# Side-chain swaps in a minibinder against a TonB family protein

The starting design is an 80-residue minibinder set against a TonB family C-terminal domain-containing protein from Bacteroidota.

Target sequence: MKKTLLLVFITLIGISFAKAQKPDTIKDPVTDTTIFASVQHQPEFPGSNDQFSAYIAKNIRYPKDAREKTKQGRVIVQMIIEKDGSISHVKIVRKIFPSLDAEAVKVISSSPKWNPGMQNGYPVRVIYTMPISFNLGRTSP

Starting design: SRLHFQLLRDDENGLIRARIEVDGNEILTLEANASDDEERARALEKFIDAAELHRDDSEFPEEIEEAIEELEEELEELQQ

Co-folded model of the target and the binder:
């Protein structure tokens, strides 16, 4: 006849055992060791898309051996855009031809600082992947 | 050195975080927005890429490599 007391005891044990854990929410501050794989606002070359294209046109040089062998394509590079907009850890993830690959690294490593990626209003470190295109153009007959 | 690897999934805020510690010190944290399993899989792929870039400059390259293996296992589980 004390089932009500037993029910209360089971309920208290169940509550304690069920430990209502909210899933961990990410509340810790972003640290200098943090690298973002996606952000609200992506890093951008300073100015506009025209400014990046102008930088590439001014600074990229088509290596002679690659031109002579008609090597063309997109070298895919990966890098970290730092909180101050500097570029670090440049790596080629898609190679085309050794001299094109080297030129792609050179032009990216010489880049002015970018506008950094932004998350919740703060600049953050972001892994960034981009193509560097090498095209010889077509000669009109 | 003792590696501690944590993968946290924050469904309420649509975030995923991997934290890599060696001997109680955080050496790398990876974070992304991800609200479903497809986004989590893409985030894990980018986490692996970022960890590989960091490993090249890290004091703890072997521990970073172990963390990459953990990330690869998590990615495989999502893709089942």
């Amino acid at each position: 006849m004390k089932k009500t007391l037993l029910l209360v005891f089971i309920t208290l044990i169940g509550i304690s055992f069920a430990k209502a854990q909210k899933p961990d929410t990410i509340k810790d501050p972003v640290t200098d060791t943090t690298i973002f794989a996606s952000v609200q606002h992506q890093p951008e070359f300073p100015g506009s898309n025209d400014q990046f294209s102008a930088y590439i046109a001014k600074n990229i040089r088509y290596p002679k051996d690659a031109r002579e062998k008609t090597k063309q394509g997109r070298v895919i590079v990966q890098m970290i855009i730092e909180k101050d907009g500097s570029i670090s850890h440049v790596k080629i993830v898609r190679k085309i031809f050794p001299s094109l690959d080297a030129e792609a690294v050179k032009v990216i490593s010489s880049s002015p600082k970018w506008n950094p990626g932004m998350q919740n209003g703060y600049p953050v470190r972001v892994i960034y992947t981009m193509p560097i295109s090498f095209n010889l153009g077509r000669t009109s007959p | 050195s003792r590696l501690h690897f944590q993968l946290l999934r924050d469904d309420e805020n649509g975030l995923i975080r991997a934290r890599i510690e060696v001997d109680g010190n955080e050496i790398l944290t990876l974070e992304a927005n991800a609200s479903d399993d497809e986004e989590r899989a893409r985030a894990l792929e980018k986490f692996i890429d970022a960890a590989e870039l960091h490993r090249d400059d890290s004091e703890f390259p072997e521990e970073i490599e172990e963390a990459i293996e953990e990330l690869e296992e998590e990615l495989e589980e999502l893709q089942q």

The binder's third strand pairs with a target strand, with T29 and E31 making backbone hydrogen bonds to target T33, I35 and A37. Its first helix lies alongside, placing L53 among target Q78, M79, I80, H89, K91 and I127. On the second strand, R19 forms a salt bridge with target D28.

The structures and binding changes all come from a model's prediction of each variant's interface, not from measurement. Each trial is compared with the reference, the best design up to that point. Residues belong to the binder unless marked as the target's.

## Trial 1: A to K at position 32, K to G at position 46

A32 on the third strand grazes target A37 and S38, and K46 on the first helix rests against target A37. Predicted binding is far weaker, and both swaps are dropped. The model cannot place the variant reliably. Lysine may crowd the strand, or glycine may loosen the helix.

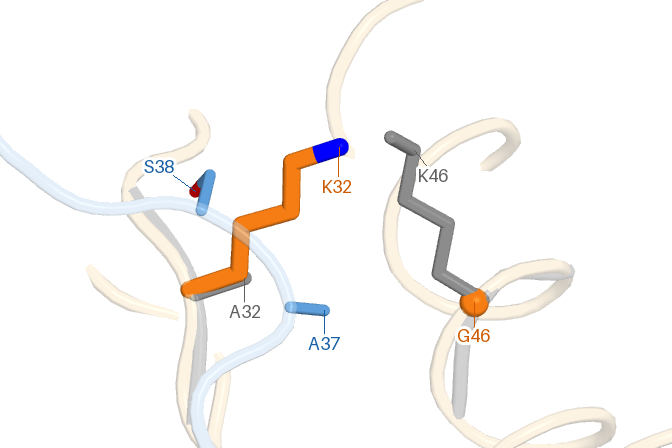
A to K at position 32 and K to G at position 46, overlaid on the earlier pose near target A37 and S38, with old side chains gray, new ones orange and target residues blue. Here and below, any dashes link polar atoms that lie close in one sampled model; some don't hold up in repeat predictions, and the text doesn't count them.

## Trial 2: L to Y at position 15, E to R at position 31

L15 on the second strand brushes target I26, while E31 pairs with the target strand and lies against target F36. The variant comes out ahead in the prediction and becomes the reference. In a shifted pose, Y15 hydrogen-bonds to target D28 and R31 to its backbone, although E52 loses a salt bridge to target K91. Both new side chains plausibly suit this acidic loop residue.

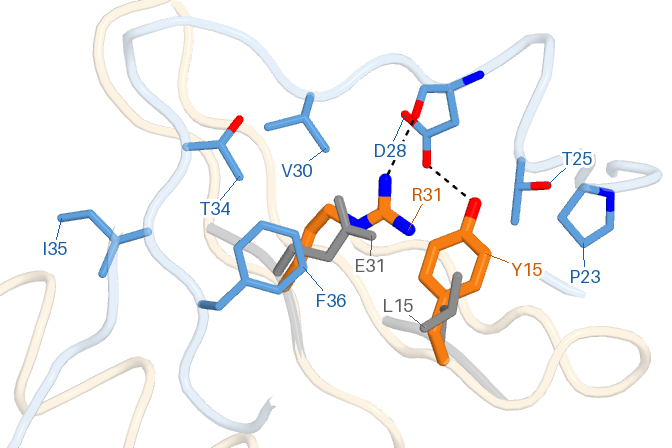
E to R at position 31 and L to Y at position 15, near target D28, T34 and F36.

## Trial 3: H to S at position 54

H54, on the first helix, has no lasting contact with the target. Predicted affinity increases, so serine is carried forward. S54 only skims target I35, but A50 now settles against that residue and E52 regains its bridge to target K91. The smaller side chain probably lets the helix seat better.

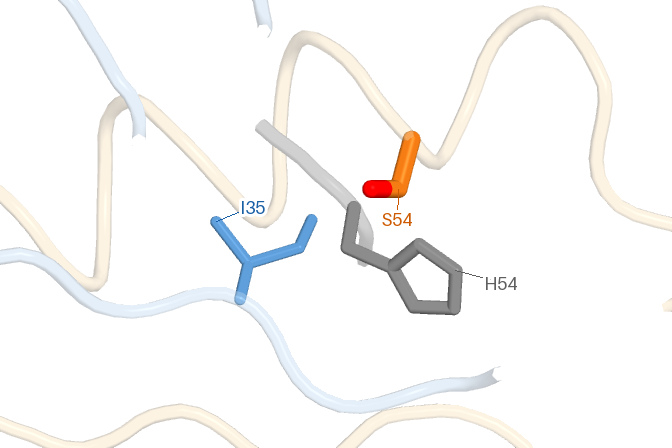
H to S at position 54, beside target I35.

## Trial 4: L to N at position 28, F to L at 47, A to V at 50, L to I at 53

L28 and A50 meet target I35, F47 meets target A37, and L53 fills the patch around target I80. The predicted effect is strongly negative, leaving the reference unchanged. No dependable pose emerges. Reshaping so much hydrophobic surface may spoil the fit, but no single swap can be blamed.

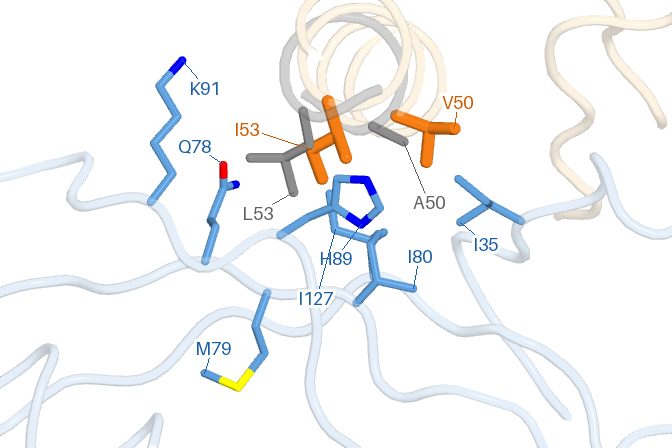
L to I at position 53 and A to V at position 50, overlaid on the earlier pose near target I35, I80 and I127.

## Trial 5: R to K at position 31

In the reference, R31 forms a salt bridge with target D28 and leans on target F36. Predicted binding is about the same, and arginine stays. K31 gives up the bridge but keeps the strand pairing and lies along target T34 and F36, suggesting that either long, positive side chain serves.

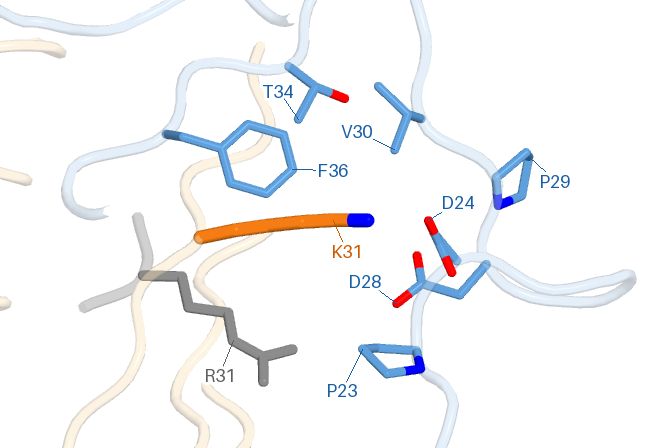
R to K at position 31, near target D28, T34 and F36.

## Trial 6: R to H at position 31, A to L at position 50

R31 reaches target D28, and A50 sits against target I35 and I127. This pair falls far behind in the prediction and is discarded. H31 loses the loop contact, L50 adds one with target A37, and D49 parts from target Q78. Leucine may wedge the helix away despite touching more of the target.

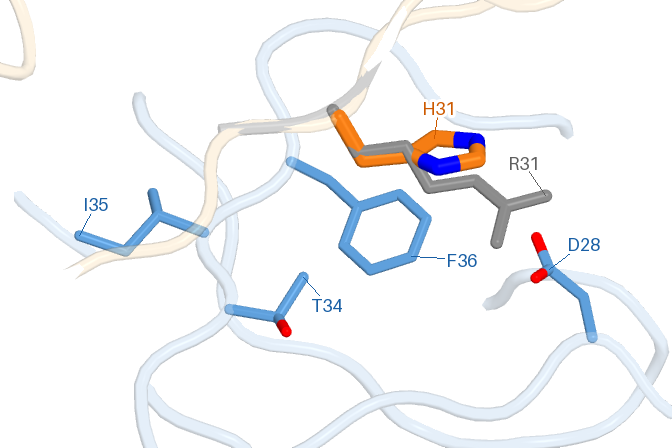
R to H at position 31 near target D28 and F36, with the old binder overlaid on the new pose.

## Trial 7: L to I at position 30, R to N at 31, D to L at 49, L to Q at 53

L30 grazes target I35, R31 bridges to target D28, D49 hydrogen-bonds to target Q78, and L53 occupies its patch. Predicted affinity decreases sharply, so the reference holds. Without a trustworthy pose the cause is uncertain, though both polar links and hydrophobic packing may suffer.

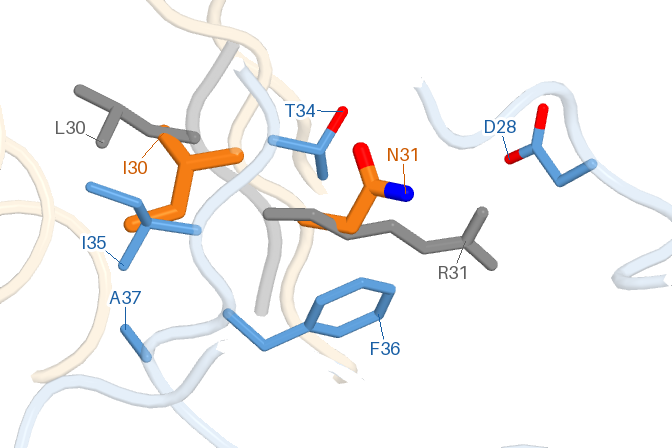
R to N at position 31 and L to I at position 30, overlaid on the earlier pose near target D28, I35 and F36.

## Trial 8: R to K at position 17, E to D at 26, L to I at 28, L to A at 53

R17 bridges to target D28, E26 hydrogen-bonds to target T31 and T33, L28 meets target I35, and L53 spans its patch. Predicted binding is much weaker, and nothing is kept. K17 and I28 retain their partners, but D26 loses the hydrogen bonds and A53 scarcely reaches the target. Those shortened side chains are the likeliest causes.

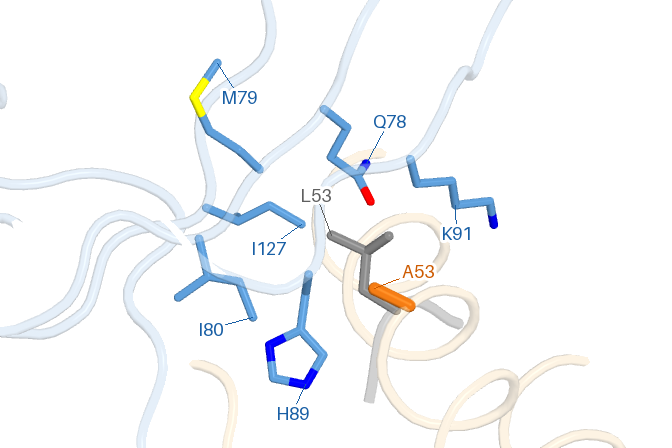
L to A at position 53, among target Q78, I80, H89, K91 and I127.

## Trial 9: A to G at position 32, A to V at 43, D to Q at 49, S to T at 54

A32 rests on target A37, A43 has no steady partner, D49 bonds to target Q78, and S54 skims target I35. The predicted effect is positive, and all four swaps enter the reference. The pose shifts: T54 meets target H89, Q49 keeps the bond to target Q78, and G32 and V43 brush target S38. E52 again loses its salt bridge. The threonine contact may help, but its share cannot be separated.

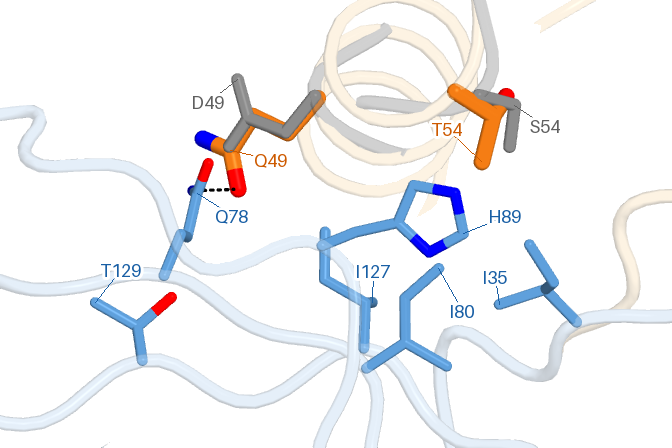
D to Q at position 49 and S to T at position 54 near target Q78 and H89, with the old binder overlaid on the new pose.

## Trial 10: L to F at position 3, L to Y at 30, E to F at 66, E to K at 70

Of these residues, only L30 has even a light contact, with target I35. The variant comes out far behind in the prediction and is set aside. F3 and F66 reach target T11, while Y30 presses on target I35 and L28 loses it. The bulky tyrosine may displace its neighbour on the strand.

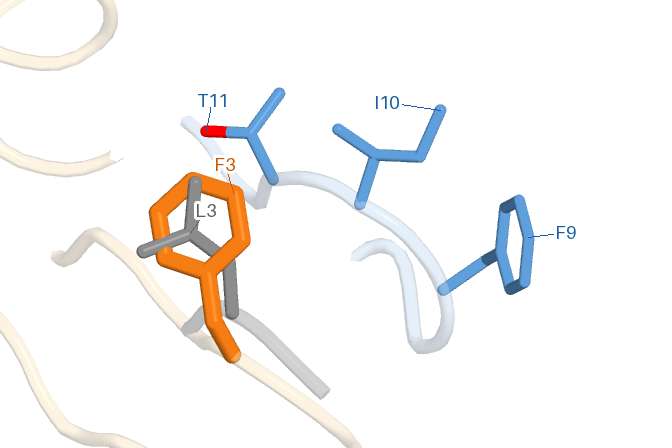
L to F at position 3 near target F9, I10 and T11, with the old binder overlaid on the new pose.

## Trial 11: F to H at position 5, L to E at 53, E to Q at 69, E to R at 70

F5 brushes target V8 and L53 fills its patch, while the second-helix glutamates have no steady partners. Predicted affinity decreases greatly, and the reference stands. E53 hydrogen-bonds to target Q78 and bridges to target K91, but no longer meets target M79, H89 or I127. Polar links seem a poor substitute for that packing.

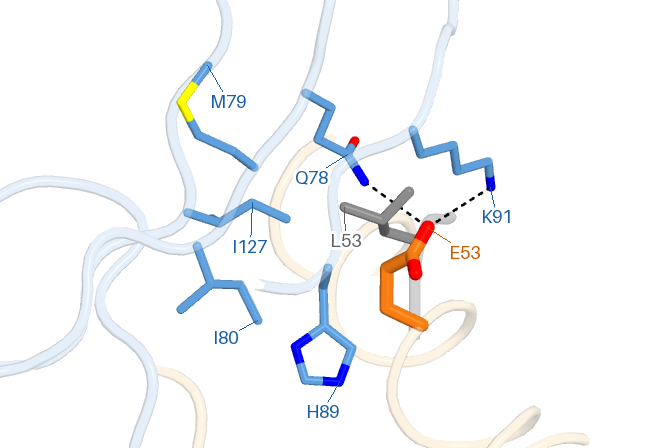
L to E at position 53, among target Q78, M79, H89, K91 and I127.

## Trial 12: H to D at position 4

H4, on the first strand, makes no sustained target contact. The predicted effect is neutral, and histidine remains. D4 finds no partner either, which probably explains the tolerance.

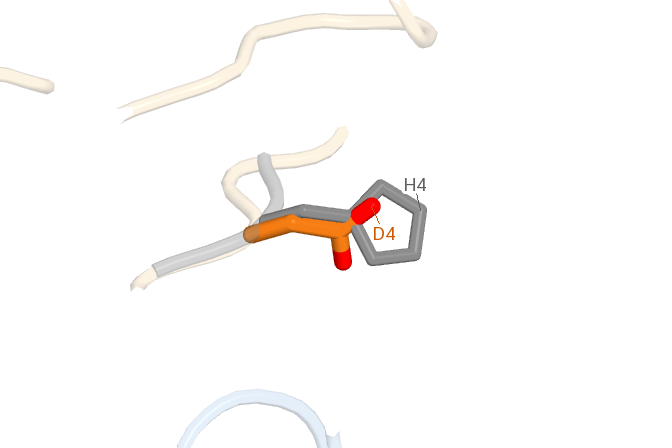
H to D at position 4, with the old binder overlaid on the new pose and no target residue near enough to draw.

## Trial 13: R to N at position 19, R to H at position 31

Both arginines engage target D28, R19 by a salt bridge and R31 by a hydrogen bond to its backbone. Predicted binding is weaker, so both stay. Neither replacement reaches that residue, although H31 preserves the strand pairing. Lost length and positive charge are the likely cost.

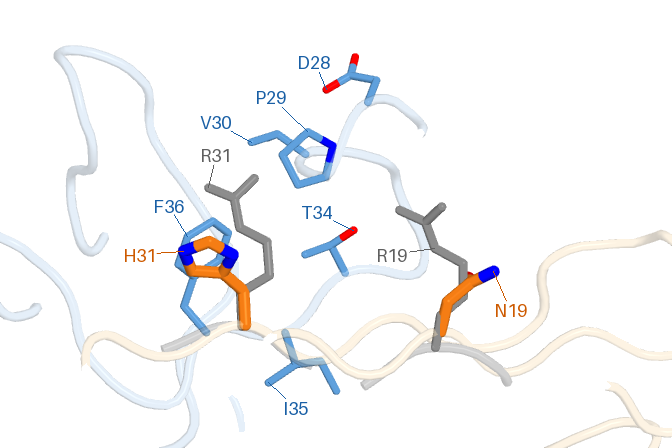
R to H at position 31 and R to N at position 19, near target D28, T34 and F36.

## Trial 14: D to Y at position 10, E to Y at position 12

D10 on the first strand grazes target T25, and E12 in the following loop grazes target L12 and K22. The variant comes out about level in the prediction and is not adopted. Both tyrosines lie against target P23, and Y12 bonds to its backbone. These peripheral contacts apparently add little.

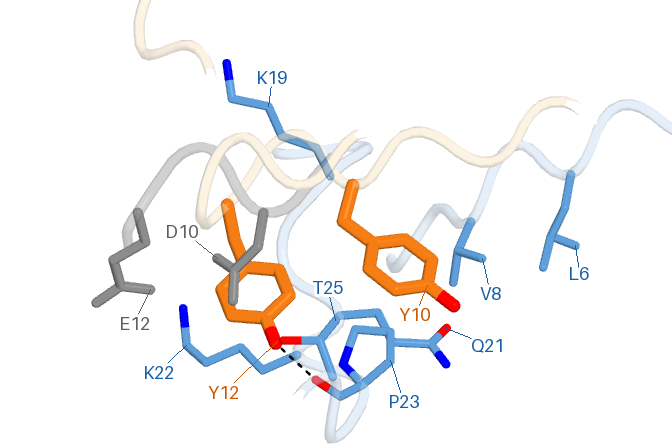
E to Y at position 12 and D to Y at position 10, near target K22, P23 and T25.

## Trial 15: F to V at position 47, E to L at position 74

F47 covers target A37, while E74 on the second helix has no regular partner. A large decrease in predicted affinity rules the pair out. V47 hardly reaches target A37, and L74 gains no steady contact. Removing the ring may leave a gap between helix and strand.

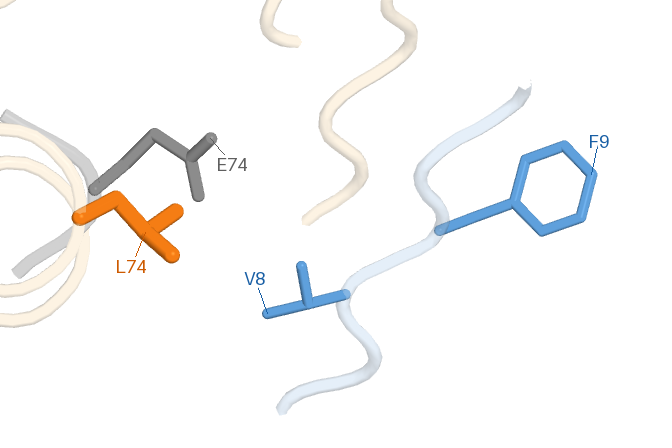
E to L at position 74, with target V8 and F9.

## Trial 16: L to N at position 28

L28 lies against target I35 on the paired strand. This swap alone makes predicted binding far weaker, and leucine is retained. N28 only brushes target T33 and I35, and in the shifted pose L53 loses target Q78. A polar amide seems ill suited to covering isoleucine, which may also bear on trial 4.

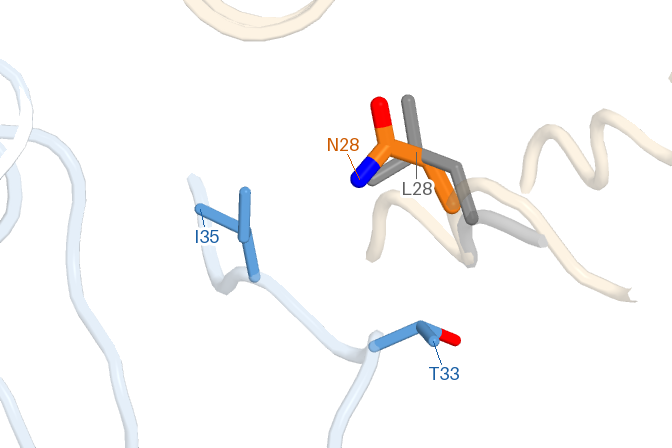
L to N at position 28, beside target T33 and I35.

## Trial 17: H to I at position 4, E to Q at position 26

H4 has no steady partner, whereas E26 hydrogen-bonds to target T31 and T33. The predicted effect is negative, and neither swap is kept. I4 meets target F9, but Q26 loses the hydrogen bonds. Together with trial 8, this suggests that the threonines favor both glutamate's reach and its charge.

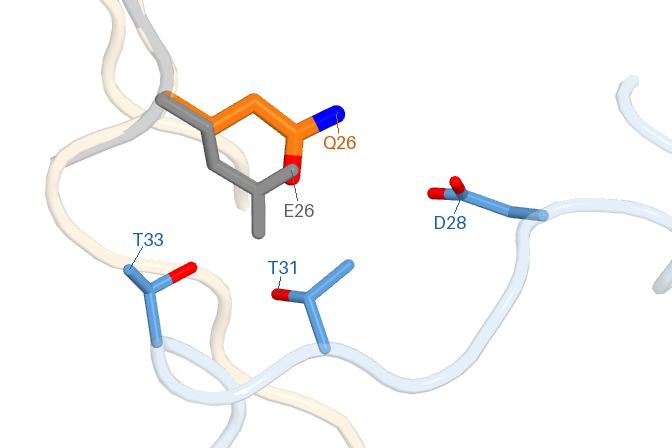
E to Q at position 26 near target D28, T31 and T33, with the old binder overlaid on the new pose.

## Trial 18: L to A at position 30

L30 makes only glancing contact with target I35. Predicted affinity decreases steeply, so leucine stays. A30 has a similar light contact, and R31 slips off target T34. The contacts do not explain so large a loss, but leucine may support the binder's own core.

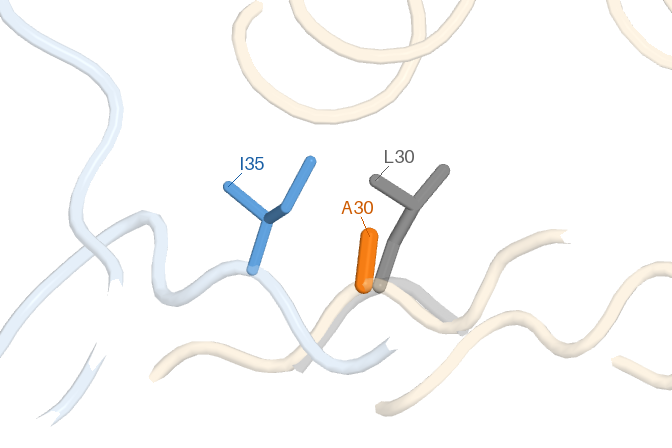
L to A at position 30 beside target I35, with the old binder overlaid on the new pose.

## The resulting design

The best design is that of trial 9, which comes out far ahead of the start in the prediction and has a confidently modelled interface. It carries Y15, R31, G32, V43, Q49 and T54.

Final design: SRLHFQLLRDDENGYIRARIEVDGNEILTLRGNASDDEERARVLEKFIQAAELTRDDSEFPEEIEEAIEELEEELEELQQ

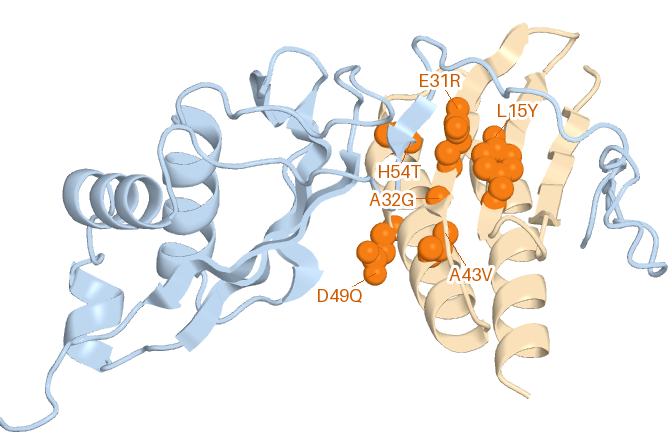
The whole final complex, with the target pale blue, the binder pale orange and side chains that differ from the start as orange spheres.

## What this target wants

The predictions favor a strand that pairs with target T33 to A37 through the backbones of positions 29 and 31. Around it, they favor glutamate at 26 for target T31 and T33, a long positive side chain at 31, and Y15, R17 and R19 facing target D28.

On the helix, they favor leucine at 53, alanine at 50 and phenylalanine at 47, with a hydrogen-bonding residue at 49 for target Q78, although this evidence comes from combined swaps. Single swaps give firmer support for leucine at 28 and 30 and for a residue smaller than histidine at 54.

Extra aromatic contacts at the periphery bring no predicted gain. The changes to avoid are added bulk at 50, loss of the arginines' reach to target D28, and smaller or more polar side chains at 28, 30, 47 and 53, even where the existing target contact looks slight.